# Interface swaps in an antibody Fv against a Microcystis DUF1830 protein

Target, a DUF1830 domain-containing protein from Microcystis (possibly one domain of it): MSNATVNQAIINCVYVNSTEKTAILKNNFDLIGQRRERVVEVGEKIFFKAPEWGHLEIFTYEMATMILEDRIPCRELAI

Starting Fv: VH: QVQLVQSGAEVKKPGASVKVSCKASGYTSTSYLMVWVRQAPGQGLEWMGDLIPKRGKAFYSENFKGRVTMTRDTSTSTVYMELSSLRSEDTAVYYCARLDLDDDYSMHWGQGTLVTVSS VL: DIQMTQSPSSLSASVGDRVTITCQASQDISDKLSWYQQKPGKAPKLLIYYADNLQDGVPSRFSGSGSGQDYTLTISSLQPEDFATYYCLQDKMVPWTFGQGTKLEIK

Here is the predicted structure of the unmutated complex.
Amino acid sequence: MSNATVNQAIINCVYVNSTEKTAILKNNFDLIGQRRERVVEVGEKIFFKAPEWGHLEIFTYEMATMILEDRIPCRELAI
Amino acid sequence: QVQLVQSGAEVKKPGASVKVSCKASGYTSTSYLMVWVRQAPGQGLEWMGDLIPKRGKAFYSENFKGRVTMTRDTSTSTVYMELSSLRSEDTAVYYCARLDLDDDYSMHWGQGTLVTVSS
Amino acid sequence: DIQMTQSPSSLSASVGDRVTITCQASQDISDKLSWYQQKPGKAPKLLIYYADNLQDGVPSRFSGSGSGQDYTLTISSLQPEDFATYYCLQDKMVPWTFGQGTKLEIK
């Protein structure tokens, strides 16, 4: 945590679930005060913070099986 | 001091298009949304959509999809909302508002632009 | 779409009164609710964001509360300049939707 922590800018991001299914979002980063996983309902618009190097994985369920739908660099969701 | 100045009132005929501008000044932040809201005479407020000026990405209300286009000109700090295929029920005051998300949630509004659609 | 229902639609009150205005969402909006004040001929002004946070420059007599589907704007001691129409807005789900407004008249 000490000297290995990169002093990267934290960016504000937006995600809208424009799919027809509930999405489960998983971060590849940890930020204090934010969940690593969150459920985003169809049509929900969320704001979140991320490091510039962060990635967001989008999962949905298909017949009780969790499917990875997309992996998005947080830079592409930046405000 | 921060300010949003919108273009002047317009009178249009049904079927025409209108493009309203919103110029920002006095801002130093680059992490913000430009929100468009309209208000028909004597009525409440209606969200039309919002734009991320930095990336040119817009999110539209489905009530307006196909008729609304939001764009920006970063060199002049100006955003635009264009509404096509105008109808009499599009008569309203159109507002732009800047939503800053840096440390706090803060919002500043333009003065509004009256668009009148009459035959 | 999430419907936002404000109550009352209008009310009259005297200077110094405590006023409450409520906003009910048709489903849980997880505190993603803001309150706006609008005076005739003017743009709306943000008062409260995320249910209970006071915007900078807004008098402390304004406060917000609530959670889930039910939210309240309170003016603790009504002033003459508080004559206006008040709107709530949910920004959890697209499309973002406003309540129909509450017109506050000063006796």

The site comprised strand residues Asn12, Val14, Val16 and Gly43 through Phe47, helical residues Arg75 through Leu77, and loop residues Glu41, Val42, Ala78 and Ile79. Broadly, the light chain met the stretch around Glu44 and Lys45, while the heavy chain reached from Lys45 and Phe47 to Asn12 and the C-terminal residues.

All structures and binding outcomes here were computed, and none was measured in an assay. Binder residues carry H: (heavy) or L: (light) and are numbered sequentially along each chain; target residues have no prefix. Each mutant was built on and compared with the reference, the best design up to that point.

## The light chain near Glu44 and Arg38

The first swap was L:Lys92 to Arg, in CDR-L3. The lysine lay against Glu44, and its backbone hydrogen-bonded to that of Lys45. Predicted binding after the swap was better than that of the starting design, and this mutant became the reference. The arginine kept those contacts and added a salt bridge to Glu44, although L:Met93 lost touch with Gly43. Its longer reach and broad guanidinium group probably made the carboxylate easier to engage.

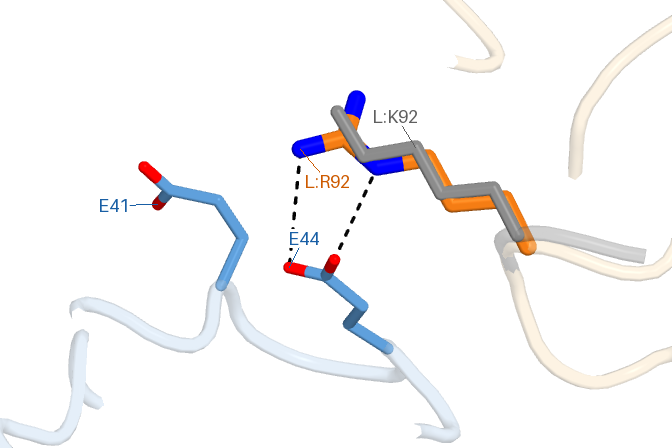
L:Lys92 to Arg beside Glu41 and Glu44, with the old side chain gray, the new one orange and target residues blue. Here and below, any dashes link polar atoms that lie close in one sampled model; the text follows the consensus of the predictions, so the two can differ.

L:Arg92 to Ser put a small polar residue in place of the side chain paired with Glu44. This swap was predicted to weaken binding sharply. The mutant could not be placed reliably on the target, so its contacts were unknown. Serine presumably lacked both the length to lie along Glu44 and the charge to attract it.

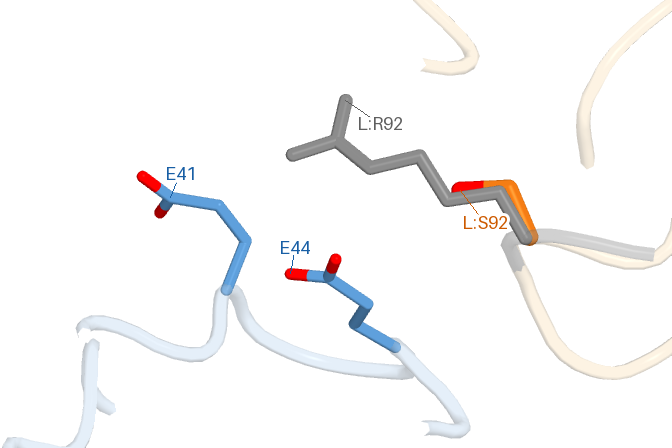
L:Arg92 to Ser, with target residues Glu41 and Glu44.

In CDR-L1, L:Lys32 to Tyr removed a positive charge that sat close to another, the target's Arg38. Versus the reference, the mutant was expected to bind far worse. No dependable pose emerged, and the lysine's contacts at this stage did not explain the loss.

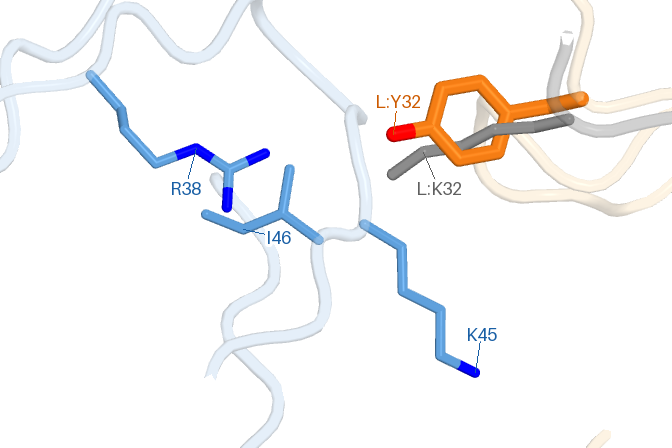
L:Lys32 to Tyr, with target residues Arg38, Lys45 and Ile46.

## CDR-H1 and CDR-L1 at the rim

H:Thr30 to Tyr enlarged a CDR-H1 residue that only grazed Ile79. In the prediction, it rendered the binder neither more nor less potent, and the threonine stayed. The tyrosine also just brushed Ile79, while H:Asp102 gained a hydrogen bond to Asn12. The position seemed too peripheral for a ring to find much surface to cover.

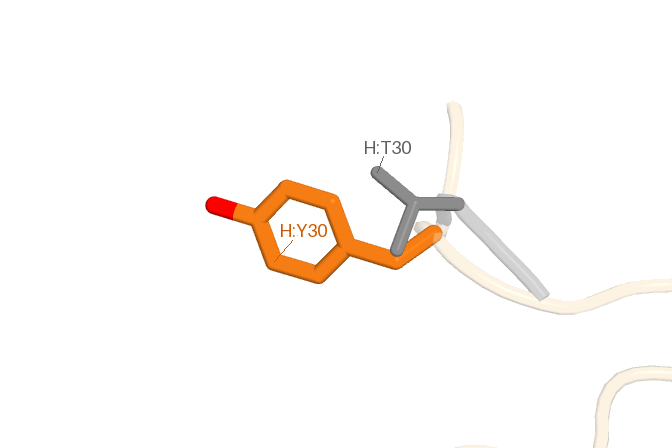
H:Thr30 to Tyr, with no target residue near enough to draw.

L:Lys32 to Glu reversed the charge of the lysine near Arg38. Predicted affinity was severely compromised, and no trustworthy pose was found. Simple charge pairing would have favored glutamate here. Since an aromatic and an acidic replacement both fared badly, the lysine probably contributed something that outweighed any repulsion from Arg38.

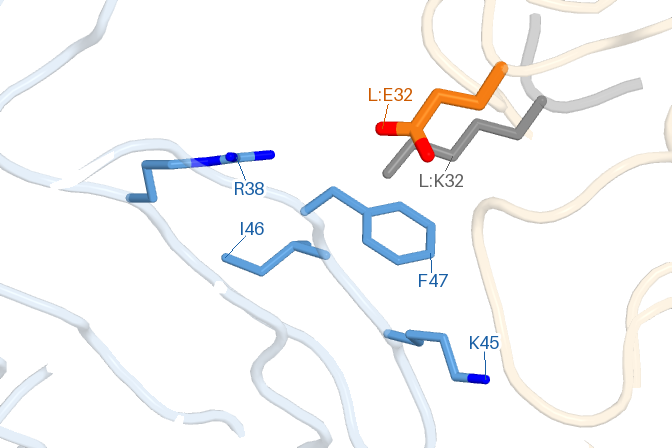
L:Lys32 to Glu, with target residues Arg38, Lys45, Ile46 and Phe47.

## The heavy chain at Asn12, Phe47 and Ile79

H:Leu101 to Phe changed a CDR-H3 residue that rested on Phe47. When introduced into the binder, it improved modelled binding, and the mutant became the reference. The phenylalanine touched Asn12 and Ile79 as well as Phe47. Elsewhere, H:Ser31 gained a hydrogen bond to the Ile79 backbone, and L:Met93 regained Gly43. The larger, flat side chain likely spanned a mostly nonpolar patch that leucine had covered only in part.

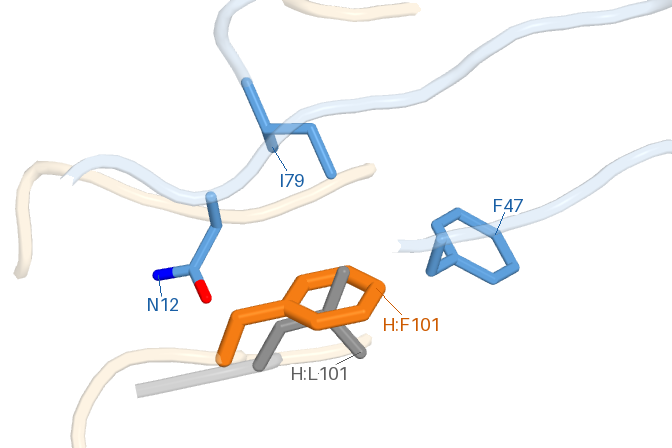
H:Leu101 to Phe, with target residues Asn12, Phe47 and Ile79.

H:Ser31 to Leu replaced the CDR-H1 residue that hydrogen-bonded to Asn12 and the Ile79 backbone. Computed binding was far worse than that of the reference, and the complex could not be modelled with confidence. Leucine's side chain offered no hydrogen bonds, and its bulk may have crowded a spot suited to a small hydroxyl group.

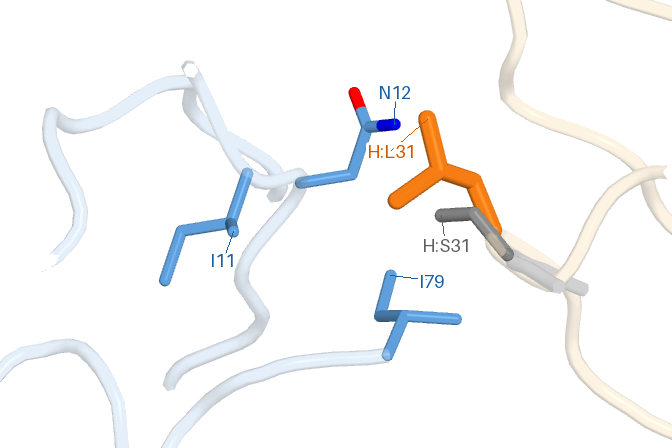
H:Ser31 to Leu, with the mutant laid onto the earlier design's pose beside Ile11, Asn12 and Ile79.

## Contacts from Glu44 to the C-terminus

L:Arg92 to Ile put a branched hydrocarbon where arginine lay against Glu44 and formed a salt bridge with it. The swap was predicted to weaken binding greatly, and it left the pose uncertain. Together with the serine result, this suggested that nonpolar bulk could not substitute for a long, positively charged side chain.

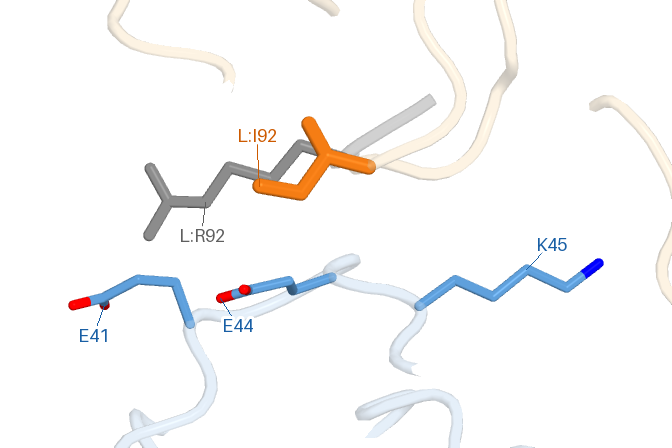
L:Arg92 to Ile, with target residues Glu41, Glu44 and Lys45.

In CDR-H2, H:Arg55 to Gly removed a side chain that leaned on Leu77 and hydrogen-bonded to the backbone of Glu76 and Ala78. Versus the reference, the mutant was expected to bind worse. Glycine made no lasting contact with the target, and H:Leu33 lost its contact with Ile79. The loop had probably given up a hold on the end of the helix, and may also have become more flexible.

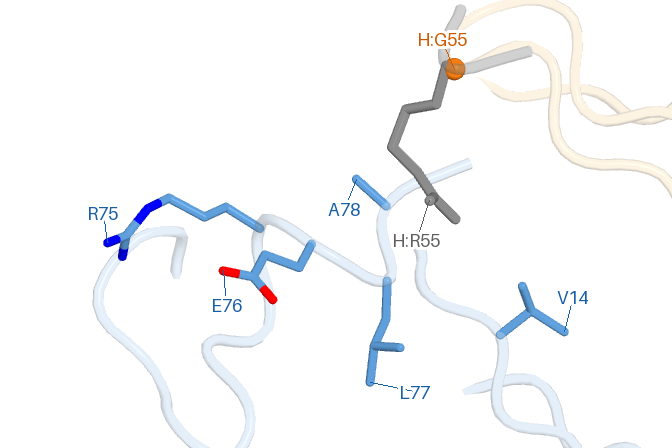
H:Arg55 to Gly, with target residues Val14 and Arg75 through Ala78.

H:Phe101 to Thr exchanged the ring covering Asn12, Phe47 and Ile79 for a short, partly polar side chain. It rendered the binder far less potent in the prediction, with no reliable pose to inspect. The order at this position, phenylalanine first with leucine and threonine behind it, was consistent with a need for broad hydrophobic coverage.

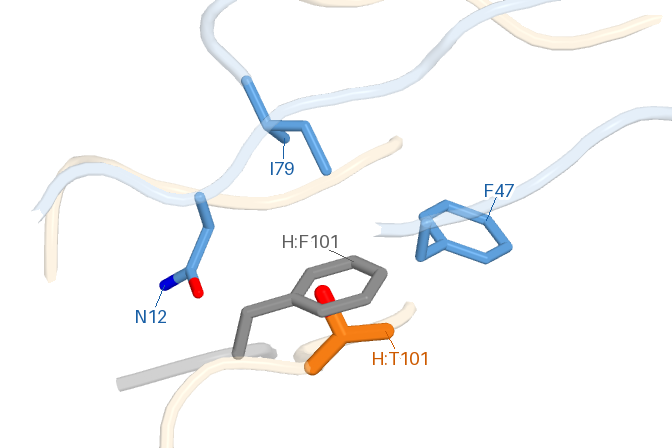
H:Phe101 to Thr, with target residues Asn12, Phe47 and Ile79.

## CDR-L3 at Lys45 and the neighboring CDR-H3

L:Trp96 to Glu placed an acid where a large aromatic ring had pressed against Lys45 and Phe47. Predicted affinity improved, and this mutant became the reference. The glutamate gave up the ring's packing but formed a salt bridge with Lys45, already the partner of H:Asp50.

Around it, L:Lys32 gained a hydrogen bond to the Lys45 backbone, L:Val94 reached Val16 and H:Arg55 settled against Glu76, while H:Phe59 lost contact with Lys45. An added acid likely compensated the lysine's charge better than the ring had, though the surrounding shifts may also have contributed.

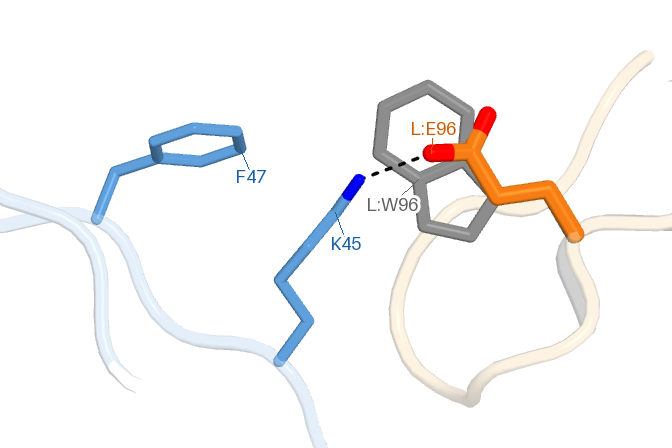
L:Trp96 to Glu, with target residues Lys45 and Phe47.

H:Asp103 to Thr removed a charge from a CDR-H3 position with no persistent target contact. When introduced, it had essentially no effect on computed binding and was not carried forward. The threonine did not engage the target either, which probably explained the indifference.

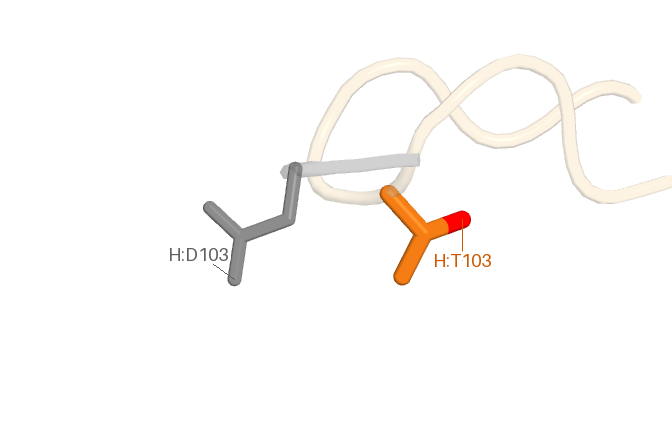
H:Asp103 to Thr, with the old binder laid onto the new pose and no target residue near enough to draw.

## CDR-H2 at the end of the helix

H:Arg55 to Asn shortened a residue that now lay along Glu76, Leu77 and Ala78 and hydrogen-bonded to the backbone of Glu76 and Ala78. Predicted binding was on par with that of the reference, which kept its arginine. Asparagine retained only the bond to the Glu76 backbone. H:Ile52 picked up Val14 and H:Lys54 picked up Ala78, while H:Phe101 lost Asn12. Unlike glycine, a compact amide could still bond to the target's backbone, which may have been enough.

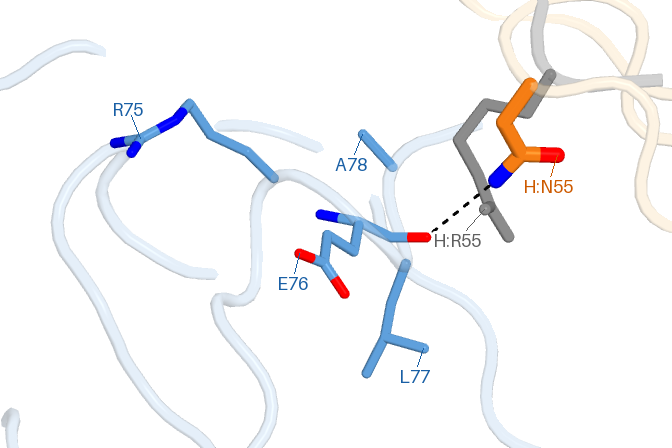
H:Arg55 to Asn, with target residues Arg75 through Ala78.

H:Arg55 to Tyr brought a ring to the same contacts along Glu76 through Ala78. This swap was predicted to weaken binding. The tyrosine rested on Arg75 and Glu76 and hydrogen-bonded to the Arg75 backbone, while H:Ile52 and H:Lys54 made the same gains as with asparagine. A rigid ring may have fitted the helix end less well than arginine or asparagine, but the contacts alone did not settle the reason.

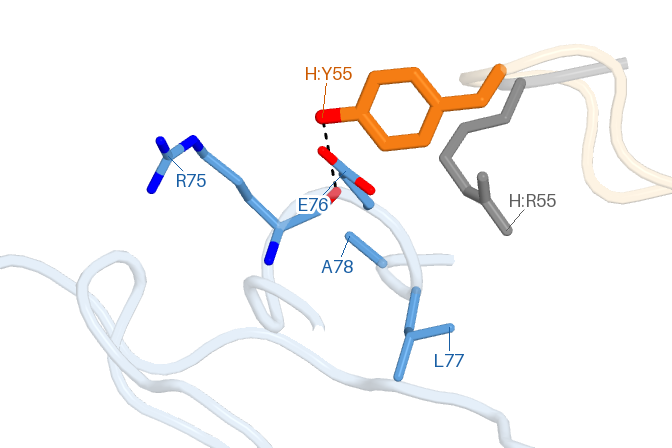
H:Arg55 to Tyr, with target residues Arg75 through Ala78.

## The CDR-L3 backbone

L:Pro95 to Glu changed a residue that had no sustained contact with the target but sat between L:Val94 and L:Glu96, which did. Versus the reference, the mutant was modelled to bind better, and it was carried forward. The new glutamate made no lasting contact either. L:Glu96 now lay against Lys45 in addition to its salt bridge, while L:Val94 lost Lys45 and H:Phe59 lost Val14. The benefit was presumably indirect, from a loop freed of proline's constraint or from extra negative charge in the vicinity of Lys45.

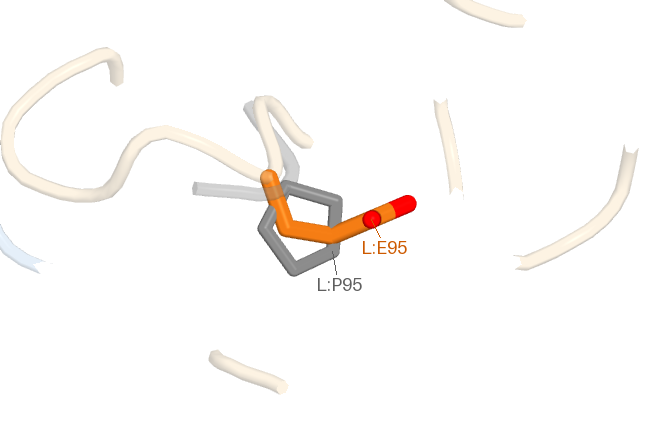
L:Pro95 to Glu, with no target residue near enough to draw.

## The whole interface

The best design carried L:Lys92 to Arg, H:Leu101 to Phe, L:Trp96 to Glu and L:Pro95 to Glu. It was predicted to bind far better than the starting Fv, and its interface was modelled with confidence.

Final Fv: VH: QVQLVQSGAEVKKPGASVKVSCKASGYTSTSYLMVWVRQAPGQGLEWMGDLIPKRGKAFYSENFKGRVTMTRDTSTSTVYMELSSLRSEDTAVYYCARLDFDDDYSMHWGQGTLVTVSS VL: DIQMTQSPSSLSASVGDRVTITCQASQDISDKLSWYQQKPGKAPKLLIYYADNLQDGVPSRFSGSGSGQDYTLTISSLQPEDFATYYCLQDRMVEETFGQGTKLEIK

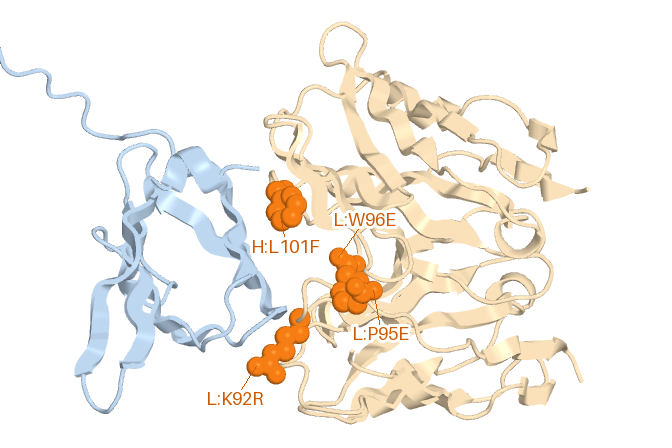
The whole final complex, with the target pale blue, the binder pale orange and side chains that differ from the start as orange spheres.

The predictions favored complementary charges along the target's Glu44 and Lys45: a long cation at L:92, preferably arginine, and an acid at L:96 sharing Lys45 with H:Asp50. Backbone hydrogen bonds from L:Arg92 and L:Val94 tied CDR-L3 to that strand, and glutamate was preferred over proline at L:95. Lysine was favored at L:32, where it ended up bonded to the Lys45 backbone.

On the heavy chain, they favored an aromatic ring at H:101 across Asn12, Phe47 and Ile79, a small hydrogen-bonding residue at H:31, and arginine or asparagine at H:55 to meet the backbone at the helix end. H:Leu33, H:Ile52, H:Lys54, H:Phe59 and L:Met93 supplied further packing but were never varied.

The predictions disfavored serine or isoleucine at L:92, tyrosine or glutamate at L:32, leucine at H:31 and threonine at H:101, and less severely glycine or tyrosine at H:55. The swaps at H:30 and H:103, which had little or no contact with the target, brought no predicted gain.